A nanobody against a copepod saposin B-type domain

An aspartate on a helix stood out at this site, because five residues of the starting nanobody's CDR2 formed hydrogen bonds to it. It belonged to the target, a saposin B-type domain-containing protein from Tigriopus californicus. All structures and outcomes here were computed, not measured, and each effect rests on a model's assessment of the predicted interface.

Target sequence: MKTSAVFLLALVASTMAVPHHSNMKALSQARIDVFCDICQVLIQDLDDFITDDTTEGDILGFLENICVPLGLIGLEDICRSFIEEYGPDIIDQLVNENLSPSLLCGPQGLGICDA

Starting nanobody: QVQLQESGGGLVQAGGSLRLSCAASGGRFRPFRMAWFRQAPGKAREFAAGITLGGLITDYEDSVKGRFTISRDNAKNTMYLQMNSLKPEDTAVYYCAATNKIRSLGSWEESLFDYWGKGTQVTVSS

Backbone model:
Amino acid sequence: MKTSAVFLLALVASTMAVPHHSNMKALSQARIDVFCDICQVLIQDLDDFITDDTTEGDILGFLENICVPLGLIGLEDICRSFIEEYGPDIIDQLVNENLSPSLLCGPQGLGICDA
Amino acid sequence: QVQLQESGGGLVQAGGSLRLSCAASGGRFRPFRMAWFRQAPGKAREFAAGITLGGLITDYEDSVKGRFTISRDNAKNTMYLQMNSLKPEDTAVYYCAATNKIRSLGSWEESLFDYWGKGTQVTVSS
């Protein structure tokens, strides 16, 4: 058990129920709503990047750099948080599930834009 | 059925302020984008201000930048437009609009918006 709350704590950190690892921690709705916003900012760039010839390695490289231009408008840090949290799921949806990039932010993909 | 209702319009002298509200009713409603449009007498309806679900992005028509501030309170399902330093040319019917379409185009076109209020009159006297 562990440790405490939200523990997060991190080491916060630990478990059942107030503590984390991956699956037991829920994002606040406000944070999810911001991620919906940033996903919509990025979705056109993803759609433009992905062609029939695009490999998983190409997508990984693209995601590593997709946030850099957003530094000009102050969004790089929130973009990097989004990619850190959802990058693996983005790869899974686009490569393994062959999801159209236009559906990525909604219920068929990441589910972070849920109206 | 979701309905949008504007309030806060009225008559105000030039240089004054008004705060418009747009409340949603009829169930859960968390539109990905909301906007204020306005229609001056004899003119087409035009974009005035817009805001995204998380509030990360706001945008304004050039003629209102620095004078109008858009905000939203998702817990209350309400969007606001604070209008300061009002001018006679701000006289218009103001419409609240919303959409659940996921689009990354950099525009706030009317065709994007599926939900519309009935409008509230703002009249700025000189």

Numbering runs sequentially along each chain, with no antibody scheme. The aspartate was Asp37, held by binder residues Thr52 through Leu56. Beside it lay a hydrophobic patch of Val34, Ile38, Leu75 and Ile78, while CDR1 and CDR3 reached the target's tail, Cys113 to Ala115. Each design put one substitution into the template, meaning the best sequence so far, and was compared with it.

Changing leucine 53 to tyrosine in CDR2 was predicted to reduce affinity sharply. The leucine had rested against the target's Asp33 and Cys36, with its backbone bonded to Asp37. The variant could not be placed reliably, so a poor fit for the ring is only an inference.

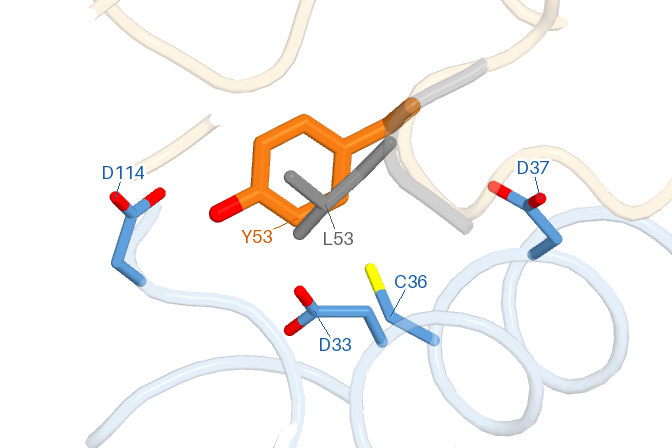
Leucine 53 to tyrosine near target Asp33, Cys36 and Asp37, with the old side chain gray, the new one orange and target residues blue. Each close-up shows one of several predicted models, with close polar atoms joined by dashes; only those that persist from model to model count as bonds in the text.

Leucine 56 to tyrosine, also in CDR2, greatly impaired modelled binding. The leucine had covered the whole hydrophobic patch and bonded to Asp37 through its backbone. Tyrosine kept only Val34 and Leu75, and a new salt bridge from binder Arg28 to target Asp114 did not compensate. The patch probably suited a compact aliphatic group better than a long, flat ring.

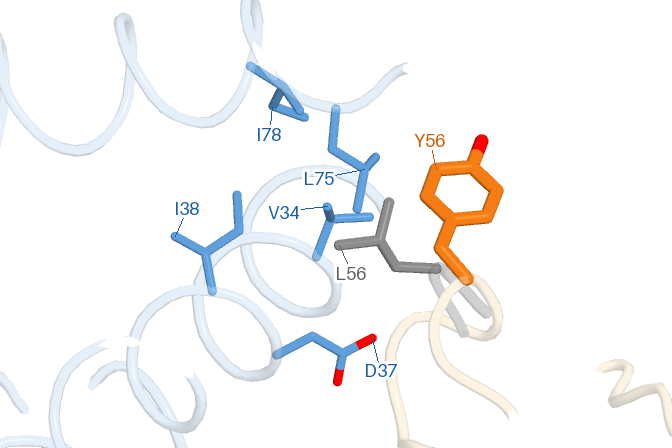
Leucine 56 to tyrosine with target Val34, Asp37, Ile38, Leu75 and Ile78.

With threonine 52 changed to asparagine, the design fell far below the template in the prediction. Threonine had both touched and hydrogen-bonded to target Asp37, whereas asparagine only grazed Asp37 and Gln40. Binder Leu56 also lost target Ile78, though new contacts formed elsewhere. An amide apparently could not reproduce the geometry of the short hydroxyl side chain.

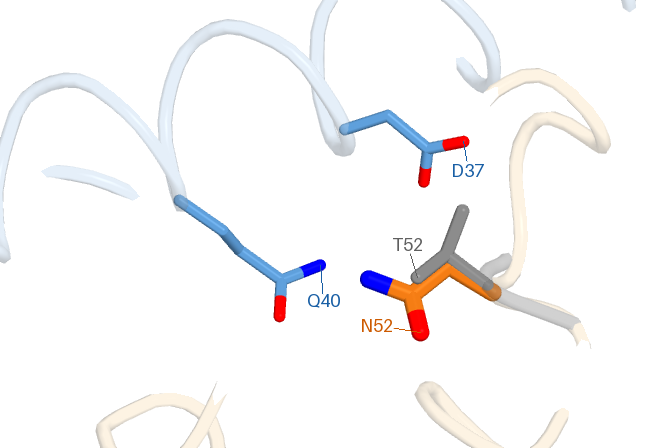
Threonine 52 to asparagine near target Asp37 and Gln40, with the old binder laid onto the new pose.

For arginine 28 to serine in CDR1, the computed outlook was strongly negative. The arginine had only brushed the target's Asp114 and Ala115, and the variant had no dependable pose. Such light contacts did not explain the loss, although charge attraction to the acidic tail may have mattered.

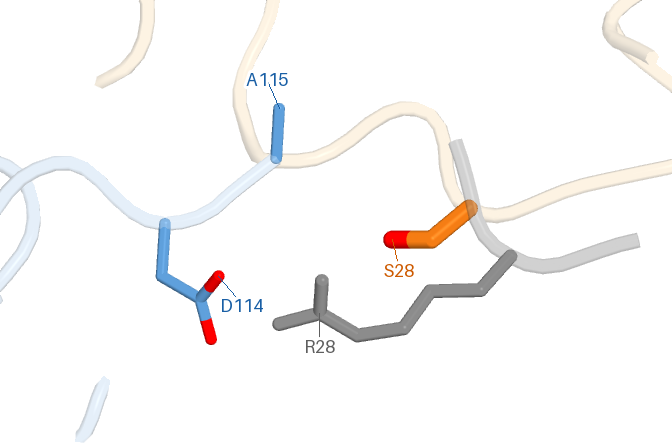
Arginine 28 to serine near target Asp114 and Ala115, with the variant laid onto the earlier pose.

Phenylalanine 32 to methionine in CDR1 left the predicted hold tighter, and this design became the template. The ring had lain against target Cys113, Asp114 and Ala115. Methionine kept Cys113 and Ala115, and binder Arg30 now reached Ala115 too. A slimmer, flexible side chain may have let the tail settle more comfortably against the loop.

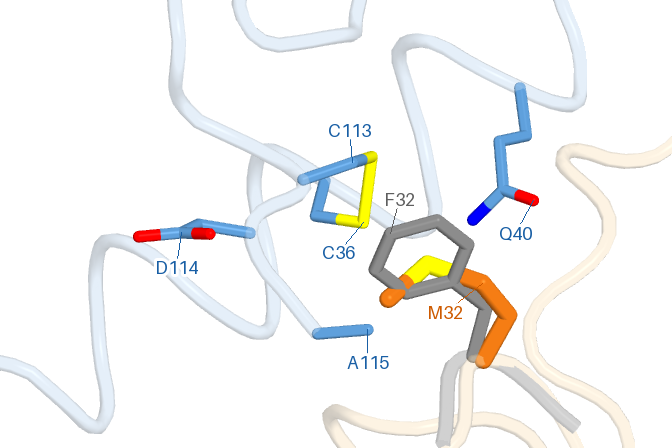
Phenylalanine 32 to methionine with target Cys113, Asp114 and Ala115.

Changing isoleucine 57 to valine in CDR2 was expected to lower affinity. Isoleucine had sat against target Val41, but valine, one carbon shorter, made only glancing contact with Val41 and Asp37. That extra reach was probably needed to close the hydrophobic contact.

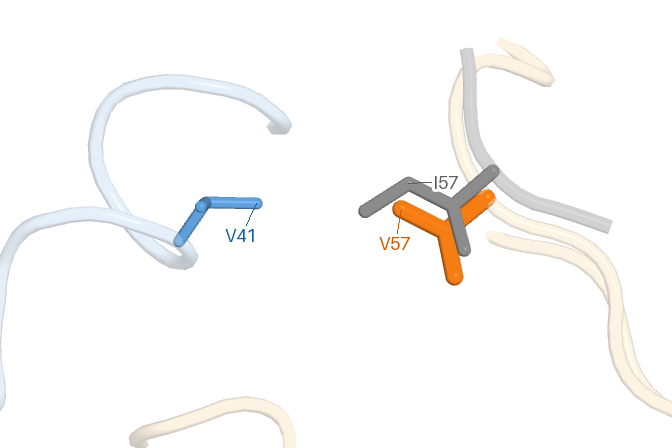
Isoleucine 57 to valine beside target Val41.

Arginine 28 to methionine weakened modelled binding. In the Met32 template, this arginine formed a salt bridge with target Asp114 and a hydrogen bond to the Ala115 backbone. Methionine could make neither and merely skimmed Ala115, which binder Arg30 no longer touched. Length without charge seemed insufficient.

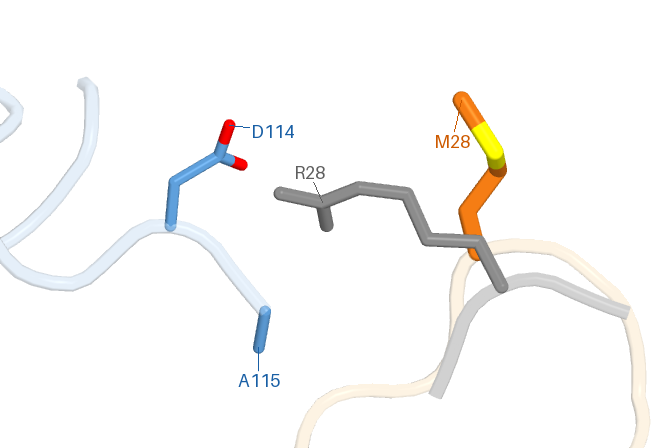
Arginine 28 to methionine with target Asp114 and Ala115.

The design with leucine 105 changed to histidine, in CDR3, ranked far behind the template in the prediction. Leucine had only grazed target Val41, and histidine found no lasting contact. Binder Arg103 gained a salt bridge to Asp47, but Arg30 lost its contact with Ala115 and Thr52 its packing against Asp37. The damage therefore looked indirect.

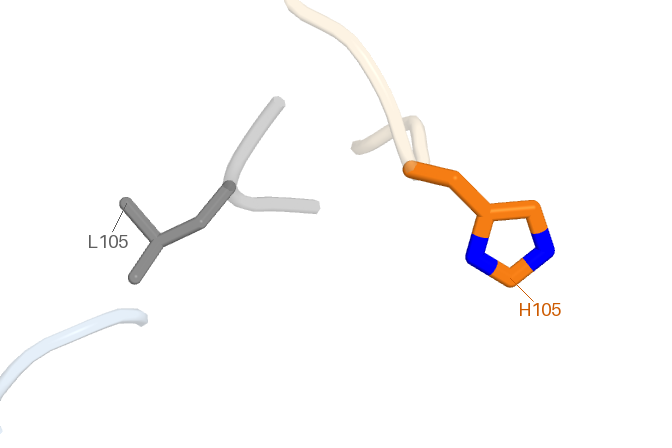
Leucine 105 to histidine, with the old binder laid onto the new pose.

For arginine 30 to asparagine in CDR1, the computed outlook was negative. Arginine had formed a salt bridge with target Asp33 while lying against Gln29 and Ala115. Asparagine just brushed Asp114, and binder Arg28 lost its bond to the Ala115 backbone. A short, neutral side chain presumably could not link the helix to the tail.

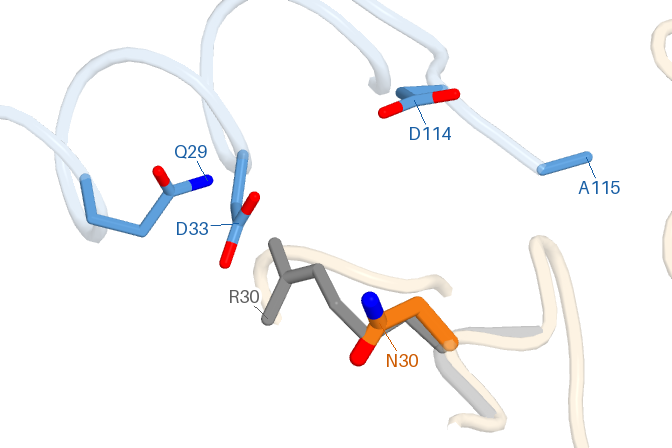
Arginine 30 to asparagine with target Gln29, Asp33, Asp114 and Ala115.

Arginine 30 to serine left the predicted hold much looser. No trustworthy pose emerged for comparison, but serine, like asparagine, lacked the charge and reach that had engaged target Asp33 and Gln29.

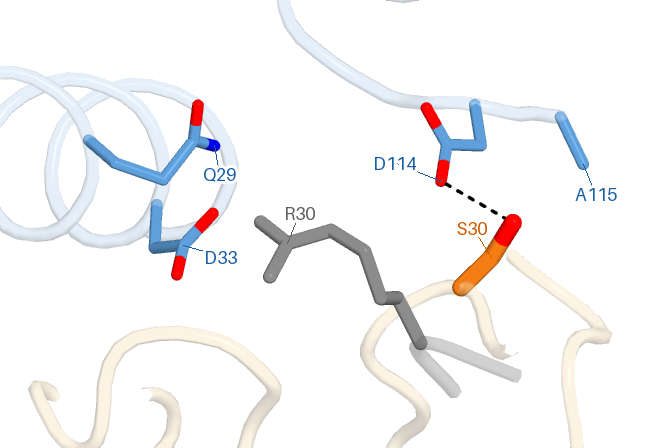
Arginine 30 to serine with target Gln29, Asp33, Asp114 and Ala115.

Changing leucine 105 to threonine was predicted to cut affinity substantially. The light touch on target Val41 disappeared. Binder Ile102 reached Ala115, but Arg28 and Arg30 lost their contacts there, and Thr52 again lost its packing against Asp37. As with histidine, a smaller, more polar residue may have unsettled the loops, since the direct contact was too slight to explain the result.

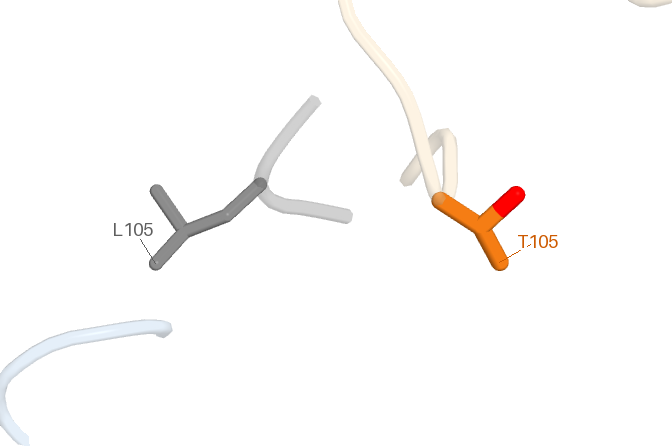
Leucine 105 to threonine, with the old binder laid onto the new pose.

Leucine 53 to glutamine severely impaired modelled binding. Glutamine kept target Cys36 and the backbone bond to Asp37, and it added a hydrogen bond to Gln40. However, it gave up Asp33, the binder shifted, and Met32 came away from Cys113 and Ala115. The new bond apparently came at the expense of the grip on the tail.

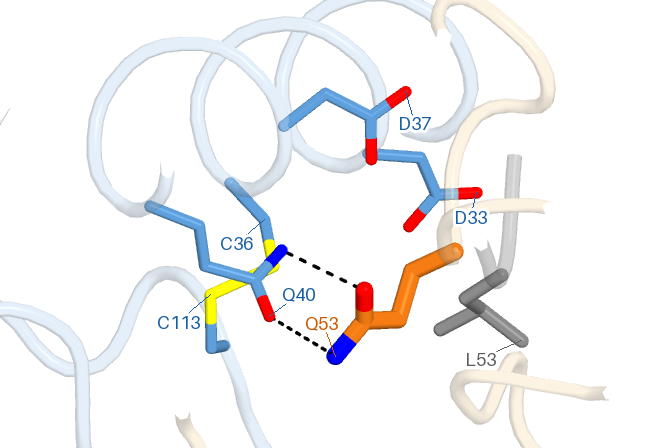
Leucine 53 to glutamine with target Asp33, Cys36, Asp37 and Gln40.

With leucine 53 changed to methionine, the design was computed to fall far short of the template. Its pose was too uncertain to show what became of the contacts with target Asp33, Cys36 and Asp37. Taken with tyrosine and glutamine, this suggested that leucine's branched shape mattered, and that hydrophobicity alone would not do.

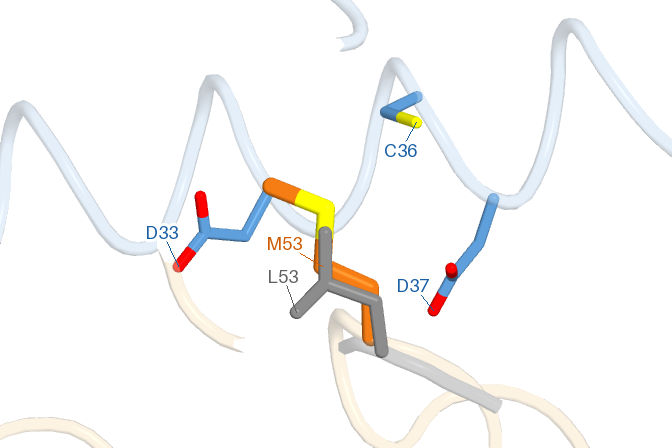
Leucine 53 to methionine with target Asp33, Cys36 and Asp37.

For arginine 28 to threonine, the predicted outlook was unfavorable. The salt bridge to target Asp114 and the bond to the Ala115 backbone gave way to a faint touch on Ala115, and the binder moved. Serine, methionine and threonine differed in size and polarity, so their shared lack of positive charge was the likeliest cause.

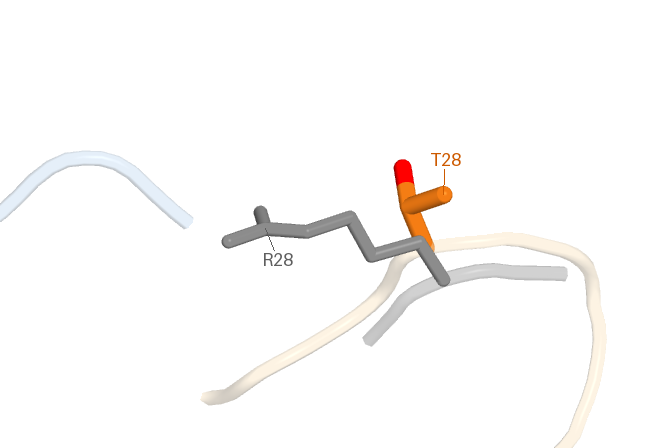
Arginine 28 to threonine, with the old binder laid onto the new pose.

Glycine 54 to proline in CDR2 loosened the modelled hold greatly. Glycine had bonded to target Asp37 through its backbone, and the variant yielded no reliable arrangement. Proline has no backbone NH to donate and restricts the turn, and either could have disrupted the cradle around the carboxylate.

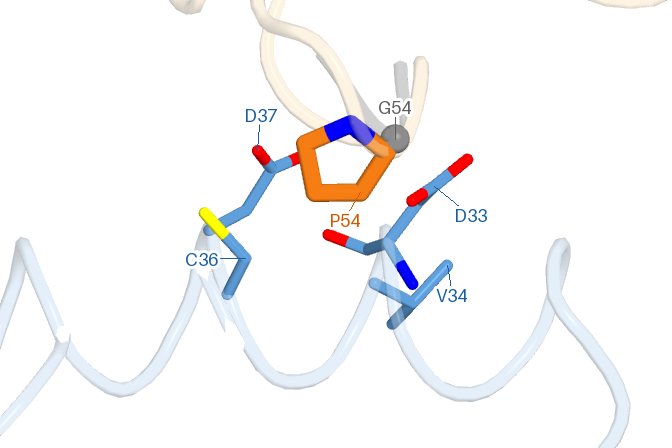
Glycine 54 to proline near target Asp33, Cys36 and Asp37, with the variant laid onto the earlier pose.

Changing asparagine 100 to leucine in CDR3 was predicted to raise affinity, and it joined Met32 in the template. Both side chains lay against target Ala115, but leucine probably made a better partner for its methyl group. Binder Arg30 also gained a hydrogen bond to the Asp114 backbone, and Ser104 came against target Ile43.

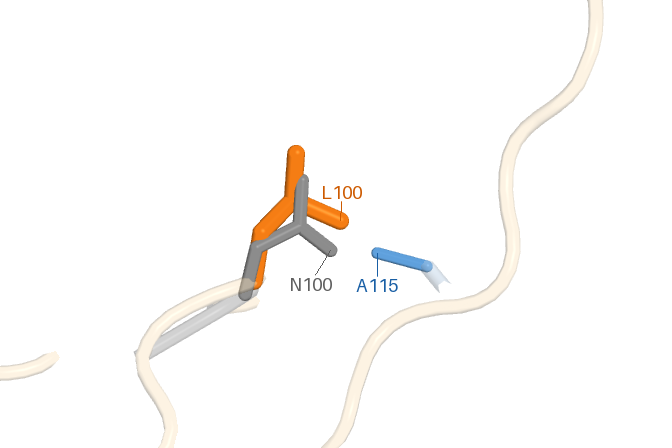
Asparagine 100 to leucine beside target Ala115, with the old binder laid onto the new pose.

Leucine 105 to tyrosine left modelled binding about the same, so the template kept its leucine. By now that leucine rested on both target Gln40 and Val41, and tyrosine retained Val41 alone. A large, mostly nonpolar side chain may have been enough here, although histidine and threonine had been tried on the earlier template.

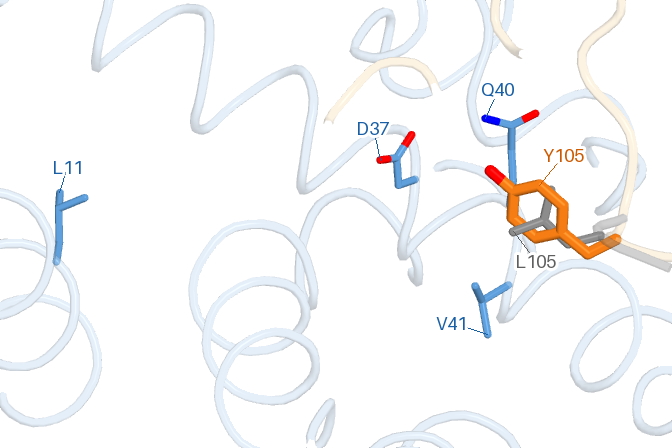
Leucine 105 to tyrosine near target Gln40 and Val41.

The best design overall carried phenylalanine 32 to methionine and asparagine 100 to leucine. Its interface was modelled with confidence, and it was predicted to bind far better than the starting nanobody.

Final nanobody: QVQLQESGGGLVQAGGSLRLSCAASGGRFRPMRMAWFRQAPGKAREFAAGITLGGLITDYEDSVKGRFTISRDNAKNTMYLQMNSLKPEDTAVYYCAATLKIRSLGSWEESLFDYWGKGTQVTVSS

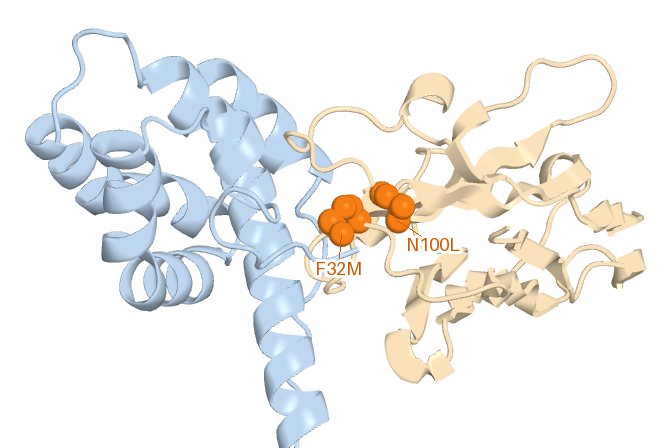
The whole final complex, with the target pale blue, the binder pale orange and the side chains that differ from the start as orange spheres.

The predictions favored a binder that cradled target Asp37 with the Thr52 hydroxyl and the backbone of residues 53 to 56, including glycine at 54. Around that anchor they preferred closely fitted aliphatic side chains: Leu53 against the Asp33 helix, Leu56 on the hydrophobic patch and Ile57 on Val41. They also favored arginines at binder positions 28 and 30, paired with target Asp114 and Asp33, and nonpolar Met32 and Leu100 against Ala115 in the tail. Position 105, near Val41, accepted leucine or tyrosine. The changes to avoid, on these predictions, were aromatic rings at 53 or 56, unbranched or polar replacements for Leu53, asparagine at 52, proline at 54, a shorter residue at 57, neutral replacements for either arginine, and histidine or threonine at 105.